Q: An aspartate sits in a target loop at the centre of this site. The target is the putative beta-lactamase-inhibitor-like PepSY-like domain-containing protein of Duncaniella dubosii, possibly just one domain, and the binder is an antibody Fv.

Target: MVYRTILSGSGVKSFSQNDSGYKVKITNGASLSFDTEYSWTFIDGNGVRLPEVIVYNQLPPALFNYLQGIEQQADVYAMSRDKTYYKLTMHDTIIIYEISTGKISYPDGKTLDT

Starting binder: VH: QVQLQESGPGLVAPSQSLSITCTVSGFSLTNFSVNWVRQPPGKGLEWLGMISLSGNTSYNSALKSRLSISKDNSKSQVFLKMNSLHTDDTARYYCARAGIGALAYWGQGTTLTVSS VL: DIVLTQSPASLSASVGETVTITCRASGNIGKKLAWYQQKQGKSPQLLVYYTSNLGDGVPSRFSGSGSGTQYSLKINSLQPEDFGSYYCQHRYSSPRTFGGGTKLEIK

Folding the sequences together gives this model.
């Protein structure tokens, strides 16, 4: 699903696999990483903003609603996640979303206004 | 705590080049973009350009041909370079850290005088 | 480039008055507008980001509003420390231009 939207008009440039999961590079420069269960762990536009539909479909609703409320949903350049956090690379900063609490913060620990 | 400090030559002759260094502390340049802003004496703020956390740059359209912004993440330094200086480039030069919504942290600024 | 036009360029007011400063954009900036206060000889300080959110430590007598191309900063019950210059800035696109400024002076 996510890689098909990123692949729009492009193809797979390379593919690799190890004990931790899978990595895919796209001819348009984007990169995707997946765990062993084929769940994405990293989506990188590699300097290009991610399609809004990917941001909408892949983020927790509370995090997407925050971005939409400040009209930054089209300014996400990369996303990573694990069992604890979502981490968004924006144009000016990084945002961290803690899954268990819904807390949104900068990497320096300061809480964003939400 | 977040701090930014500009340092530059103070006085430069016309047609020469400017190099100003912004030294930051309390945050990593890999996590925040930095903007450059200047203010001529008695006048308003003018945005000069920025360097993103990933190293992408953008510039004031009128000054683009003369400006270059770069950084060294390991040294916590951002560099502003401007060529072909005019007396109109006399101003106080600021660096500022951009957050999600705005420039919340500013340096004290450094004054550049362009004079013969 | 998006041009921000601030109005008025200067304004005199008394302590206790309410004033409004406006910022008009030459194109829709999607509420990606900040306001800064600058006191004489000091660095700018963030007042408002994303149109209406107060910066850290900013008194509630400040408020921002607007959408599209029309934005305002309102200062209720002016205090002596509110006199200085005010600038709007957009972050909708590059370049991230500033308005021309509004100087607020004591009457």
């Amino acid at each position: 699903m996510v890689y098909r939207t990123i692949l729009s008009g492009s193809g797979v440039k390379s593919f690799s696999q190890n004990d931790s999961g899978y990595k895919v590079k796209i001819t348009n420069g984007a990169s995707l990483s997946f765990d062993t269960e084929y769940s994405w762990t990293f989506i990188d536009g590699n300097g290009v903003r991610l399609p809004e539909v990917i941001v909408y479909n892949q983020l927790p609703p509370a995090l997407f609603n925050y971005l939409q409320g400040i009209e930054q949903q089209a300014d996400v350049y990369a996303m990573s996640r694990d069992k604890t956090y979502y981490k968004l690379t924006m144009h000016d900063t990084i945002i961290i979303y803690e899954i268990s609490t819904g807390k949104i913060s900068y990497p320096d620990g300061k809480t964003l206004d939400t | 705590q977040v701090q930014l400090q500009e340092s530059g030559p103070g006085l430069v002759a016309p047609s020469q080049s400017l190099s100003i260094t912004c030294t930051v502390s309390g945050f990593s340049l890999t996590n925040f973009s930095v903007n450059w802003v200047r203010q001529p004496p008695g006048k308003g703020l003018e945005w000069l350009g920025m360097i993103s956390l990933s190293g992408n740059t953008s510039y004031n359209s009128a000054l683009k041909s003369r400006l270059s912004i770069s950084k060294d993440n390991s040294k916590s330094q951002v560099f502003l370079k401007m060529n072909s200086l005019h007396t109109d480039d006399t101003a106080r030069y600021y660096c500022a850290r951009a957050g999600i919504g705005a420039l919340a942290y500013w340096g004290q600024g450094t004054t550049l005088t362009v004079s013969s | 480039d998006i041009v921000l036009t601030q109005s008025p360029a200067s304004l005199s007011a008394s302590v206790g008055e309410t004033v409004t400063i406006t910022c008009r954009a030459s194109g829709n900036i999607g509420k990606k507008l900040a306001w800064y206060q600058q006191k004489q000889g000091k660095s700018p300080q963030l007042l408002v980001y994303y149109t209406s959110n107060l910066g850290d430590g900013v008194p509630s007598r400040f408020s921002g509003s607007g959408s599209g191309t029309q934005y305002s900063l309102k200062i209720n019950s002016l205090q002596p420390e509110d006199f200085g210059s005010y600038y709007c800035q957009h972050r909708y696109s590059s370049p991230r231009t500033f308005g021309g400024g509004t100087k607020l002076e004591i009457k």

How is the aspartate held?

A: Asp92 hydrogen-bonds with HC Ser33 and forms salt bridges with LC Arg91 and LC Arg96. HC and LC mark the binder's heavy and light chains, each numbered sequentially; unmarked residues are the target's. All structures and binding effects here are computed, not measured.

Q: Do HC Phe32Arg and LC Arg91Asn make a better binder?

A: No, a poorer one is predicted. In CDR-H1, the arginine gains a salt bridge to Asp113 but gives up the ring's contact with Tyr106. The CDR-L3 asparagine loses the bridge to Asp92. Either loss could matter.

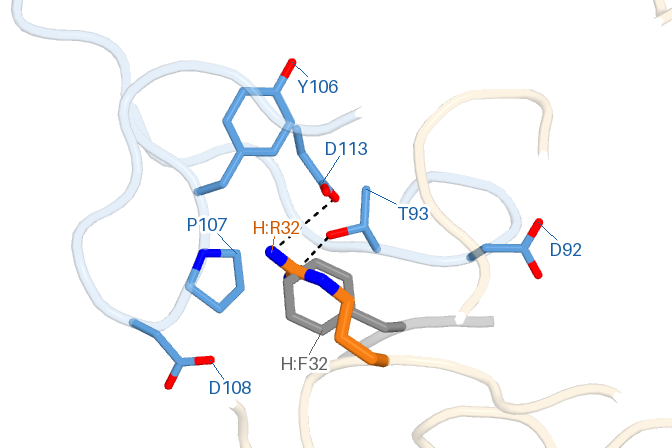
HC Phe32Arg near Thr93, Tyr106 and Asp113, with the old side chain gray, the new orange and target residues blue. Dashes in these pictures mark polar contacts in a single prediction; the text follows the consensus of the predictions, so the two can differ.

Q: Do HC Phe32Pro and HC Gly99Tyr weaken or strengthen the association?

A: They weaken it greatly in the prediction, leaving no reliable placement. Proline removes the ring lying against Thr93, Tyr106 and Pro107, while tyrosine may crowd a spot where the CDR-H3 glycine only grazes the target.

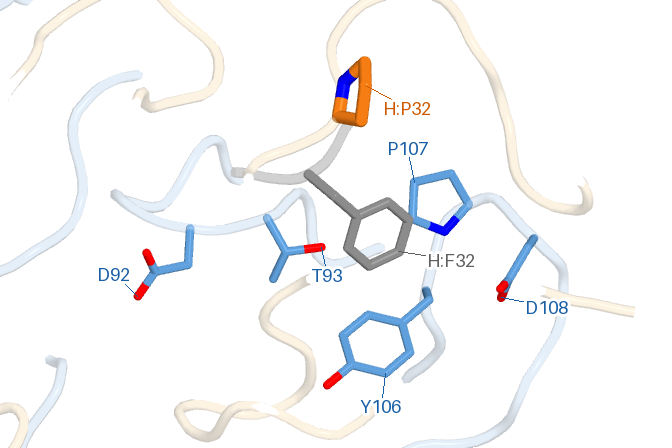
HC Phe32Pro overlaid on the parent's pose, near Thr93, Tyr106 and Pro107.

Q: Do HC Phe32Met, HC Leu53His, LC Lys32Thr and LC Arg91Asn enhance binding?

A: No, predicted binding falls sharply, and the docking is uncertain. Salt bridges to Asp75 and Asp92 are removed and two hydrophobic contacts altered, so no single cause stands out.

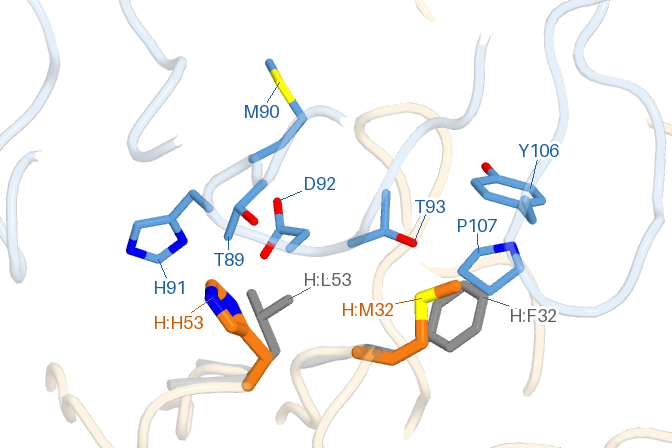
HC Leu53His and HC Phe32Met overlaid on the parent's pose, near Asp92, Thr93 and Tyr106.

Q: What do HC Asn31Asp, HC Ile100Pro, LC Lys32Arg and LC Thr51Ala do?

A: Nothing notable; predicted binding holds steady. The CDR-H3 proline trades contacts with Met90, Thr93 and Ile95 for Tyr106 and Leu112. The CDR-L1 arginine keeps the Asp75 bridge and adds hydrogen bonds to the Ile70 and Glu71 backbone, possibly compensating. HC Asp31 loses Ile94, and LC position 51 stays out of contact.

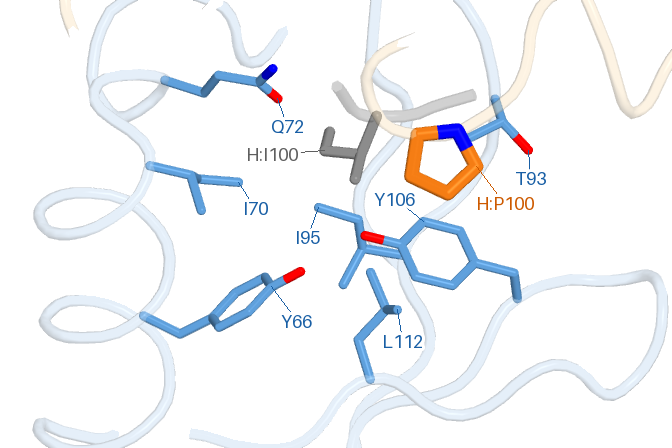
HC Ile100Pro near Thr93, Ile95, Tyr106 and Leu112.

Q: Does HC Phe32Leu retain less affinity than the parent sequence?

A: Yes, far less is predicted, with no dependable binding mode. The flat ring probably fits against Thr93, Tyr106 and Pro107 better than a branched side chain does.

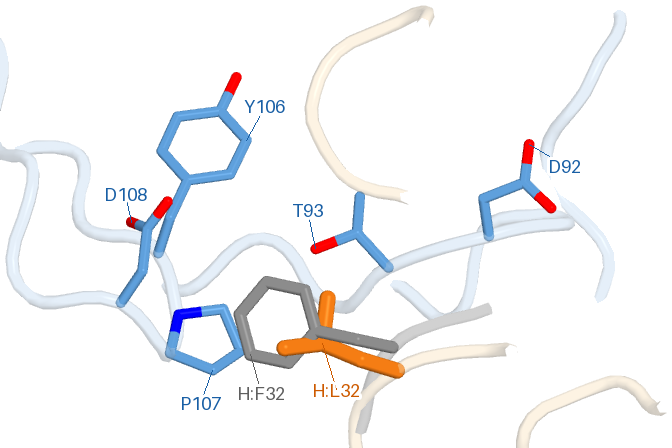
HC Phe32Leu near Thr93, Tyr106 and Pro107.

Q: Do HC Phe32Leu and HC Leu53Ile together render the binder less effective?

A: No, it is modelled as about equally effective. HC Leu32 rests on Pro107 and Asp108, while the CDR-H2 isoleucine shifts from Asp92 and Ile94 to Thr89 and Thr93, bonding backbone to backbone with His91. That rearrangement apparently offsets the missing ring. The starting sequence remains the parent.

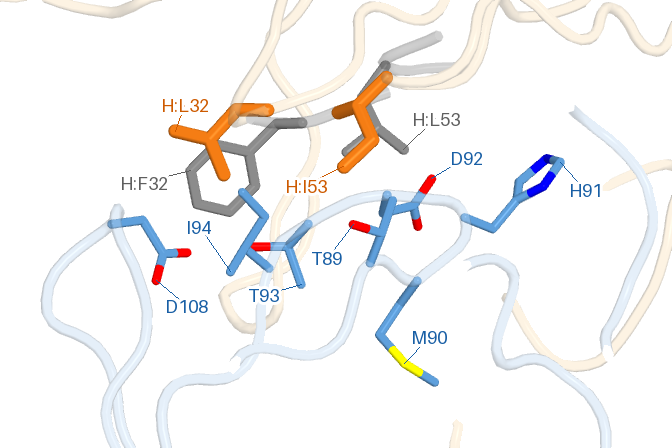
HC Leu53Ile and HC Phe32Leu near Thr89, His91, Thr93 and Asp108.

Q: Do HC Ser54Arg and HC Ala98Asp make a better binder?

A: Yes, a better one is predicted, and it becomes the parent sequence. Where the CDR-H2 serine has no steady contact, arginine reaches Asp44 on a target strand and forms a salt bridge. The CDR-H3 aspartate keeps alanine's contact with Asp92 but brings like charges together. Arginine seems the likelier contributor, though neither is tested alone.

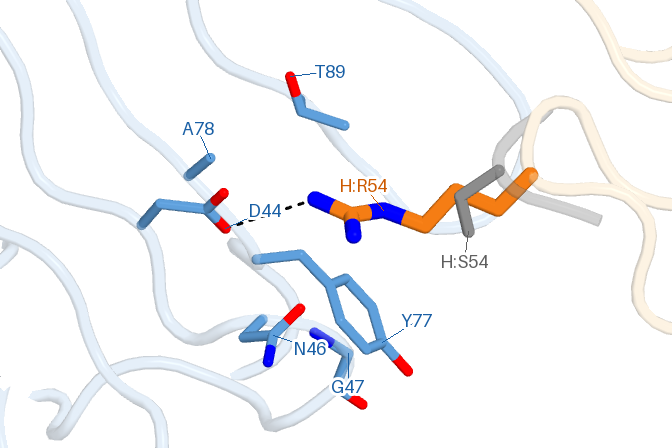
HC Ser54Arg near Asp44 and Thr89.

Q: Do HC Leu53Phe, LC Gly30Tyr, LC Tyr50Glu and LC Arg91Gln weaken or strengthen the association?

A: They weaken it severely in the model, which finds no convincing fit. Glutamine cannot form a salt bridge with Asp92, glutamate brings negative charge near Glu71, and the new rings may crowd the interface.

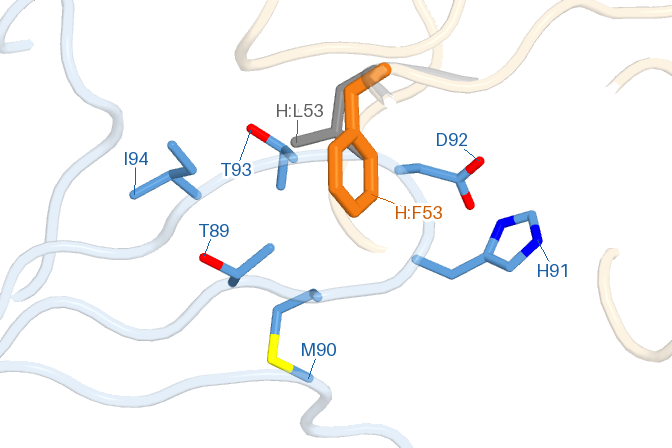
HC Leu53Phe overlaid on the parent's pose, near Asp92, Thr93 and Ile94.

Q: Do HC Asn31Phe and LC Lys32Tyr enhance binding?

A: No, computed binding drops steeply, without a trustworthy pose. The asparagine bonds to the Thr93 backbone and touches Pro107, where a ring may fit poorly. The lysine has no steady contact in this parent, so its role is unclear.

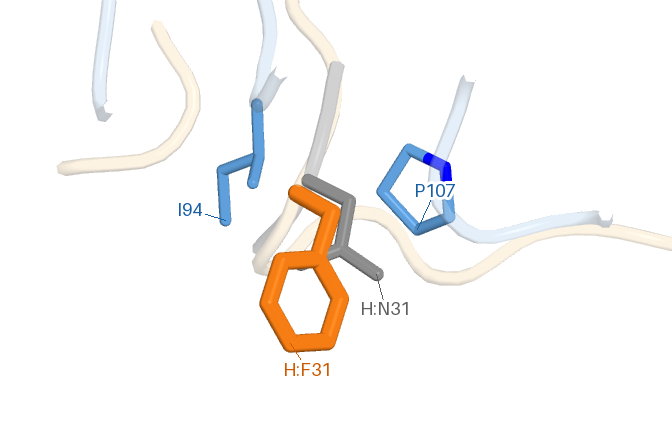
HC Asn31Phe overlaid on the parent's pose, near Ile94 and Pro107.

Q: What does LC Lys32Val do to binding?

A: It greatly weakens predicted binding and leaves the placement unresolved. The parent's contacts don't explain this. Since arginine is tolerated here, a long positive side chain may suit the acidic surface around Glu71 and Asp75.

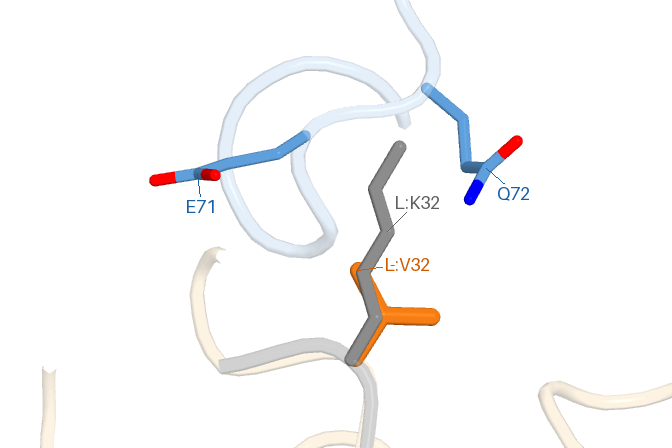
LC Lys32Val overlaid on the parent's pose, near Glu71 and Gln72.

Q: Does HC Asn31Asp retain less affinity than the parent sequence?

A: No, about the same is predicted. The similarly sized aspartate keeps the Thr93 and Pro107 contacts and adds packing and a backbone bond with Ile94, without clear benefit. The parent stays.

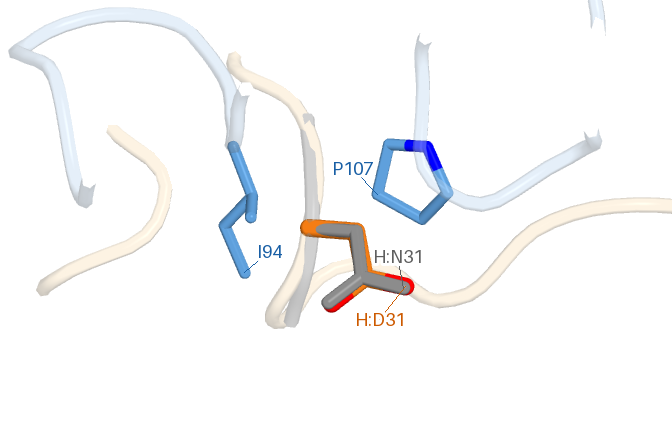
HC Asn31Asp near Ile94 and Pro107.

Q: Does HC Ala104Glu render the binder less effective?

A: No, more effective by prediction, and it is carried forward. The CDR-H3 alanine has no steady contact, whereas glutamate is long enough to lie against Tyr106 and hydrogen-bond to it. Nearby Lys110 may also favor the negative charge.

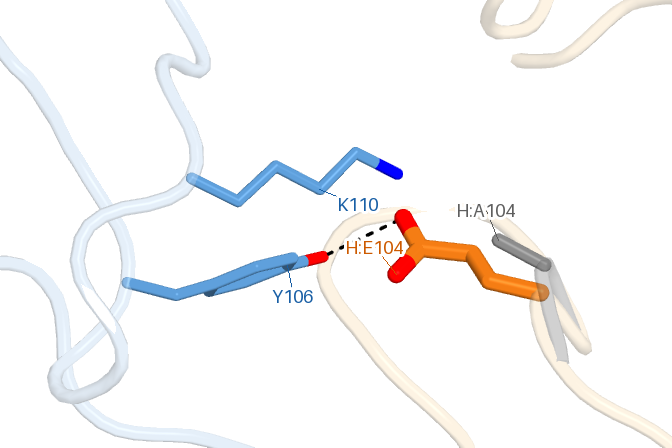
HC Ala104Glu near Tyr106 and Lys110.

Q: Does LC Asp56Ala make a better binder?

A: No, the two are predicted to be on par, so the parent stays. This CDR-L2 aspartate only brushes Lys110, so alanine probably has little to lose.

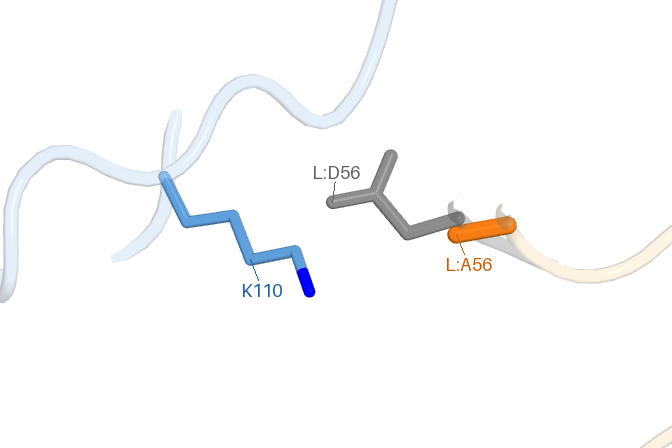
LC Asp56Ala near Lys110.

Q: Do HC Asp98Lys, HC Ile100Asn, LC Gly30Thr and LC Tyr50Ile weaken or strengthen the association?

A: They weaken it heavily in the prediction, and no credible complex emerges. Lysine might suit Asp92, but asparagine puts a polar group among Met90, Ile95 and Tyr106, and the CDR-L2 ring against Ile70 and Glu71 is gone. Their effects cannot be separated.

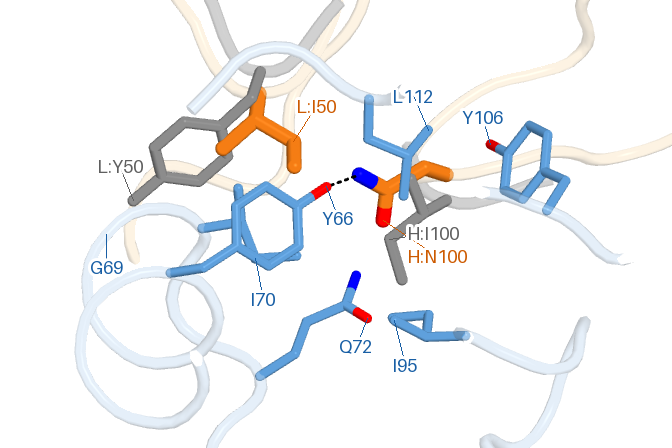
HC Ile100Asn and LC Tyr50Ile near Ile70, Ile95 and Tyr106.

Q: Do HC Arg54Lys and HC Gly99Leu enhance binding?

A: No, modelled binding is much reduced, with the pose in doubt. Lysine keeps the charge near Asp44 but has less reach. Leucine, like tyrosine earlier, may be too large beside Thr93 and Tyr106.

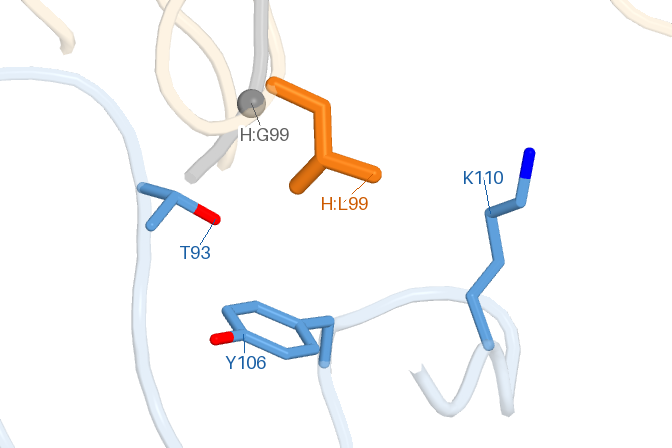
HC Gly99Leu near Thr93, Tyr106 and Lys110.

Q: What does HC Ile100Pro do by itself?

A: It weakens predicted binding drastically. Isoleucine nestles among Gln72, Met90, Thr93, Ile95 and Tyr106, with a backbone hydrogen bond to Tyr106. Proline, lacking a backbone NH, keeps only the Tyr106 packing, and HC Glu104 loses its hold on that tyrosine. Its earlier tolerance may depend on the accompanying mutations or the different parent.

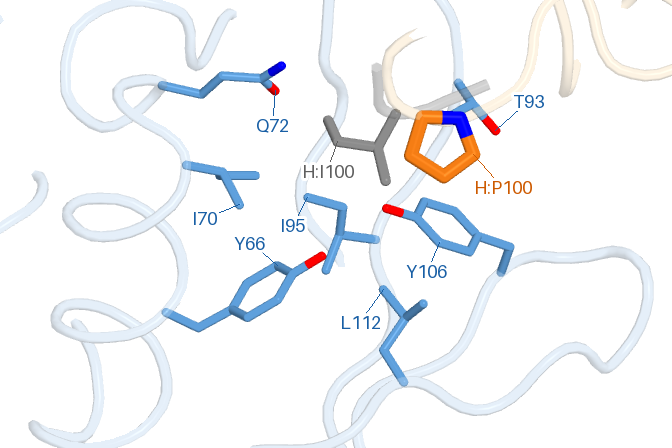
HC Ile100Pro near Gln72, Thr93, Ile95 and Tyr106.

Q: With HC Asn31Asp, HC Asp98Ser, HC Gly99Thr and HC Gly101His, does the binder retain less affinity?

A: No, it is predicted to hold more, and all are kept. Serine still touches Asp92, without the like charge. Threonine settles against Tyr106, and histidine, replacing a glycine that skims Gln72, reaches Ile70 on the target's helix. HC Glu104 leaves Tyr106 and pairs with Lys110. HC Asp31 keeps asparagine's contacts and is neutral alone earlier, so the CDR-H3 mutations probably share the credit.

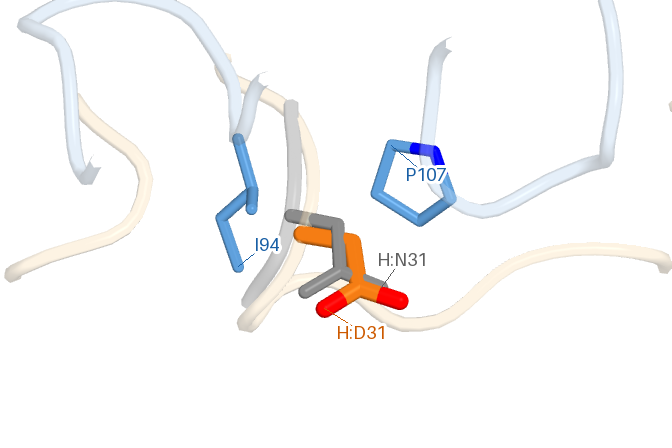
HC Asn31Asp near Ile94 and Pro107.

Q: Which design is best overall?

A: The one from this last round, predicted to bind far better than the start, with a confidently modelled interface. It carries HC Asn31Asp, Ser54Arg, Ala98Ser, Gly99Thr, Gly101His and Ala104Glu, with LC unchanged.

Final binder: VH: QVQLQESGPGLVAPSQSLSITCTVSGFSLTDFSVNWVRQPPGKGLEWLGMISLRGNTSYNSALKSRLSISKDNSKSQVFLKMNSLHTDDTARYYCARSTIHALEYWGQGTTLTVSS VL: DIVLTQSPASLSASVGETVTITCRASGNIGKKLAWYQQKQGKSPQLLVYYTSNLGDGVPSRFSGSGSGTQYSLKINSLQPEDFGSYYCQHRYSSPRTFGGGTKLEIK

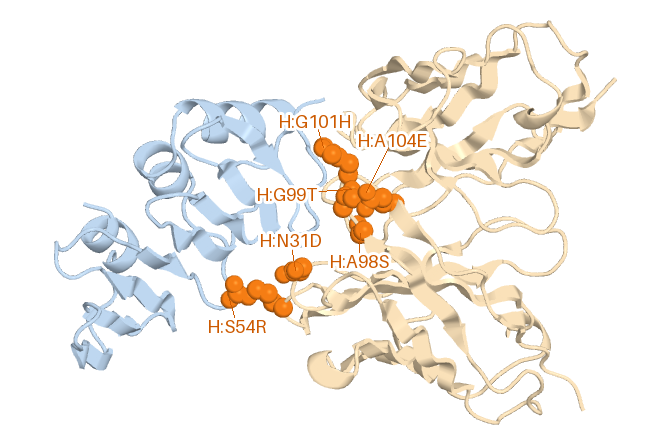
The final complex, with the target pale blue, the binder pale orange and side chains that differ from the start as orange spheres.

Q: What does this target want from a binder?

A: The predictions favor surrounding Asp92 with HC Ser33, LC Arg91 and LC Arg96, with a small neutral neighbour at HC 98. Beside that, they favor hydrophobic packing: an aromatic ring at HC 32, an aliphatic side chain at HC 53 and isoleucine at HC 100. Threonine at HC 99 and histidine at HC 101 extend the contact over Tyr106 and Ile70.

Around the rim, they favor complementary charges: HC Arg54 for Asp44, HC Arg97 for Asp108, HC Glu104 for Lys110, and a long positive side chain at LC 32 near Glu71.

They generally disfavor replacing HC Phe32 or HC Ile100, adding large side chains at HC 31 or HC 99, and removing the charge at LC 32 or LC 91, although several of these lessons rest on combined mutations.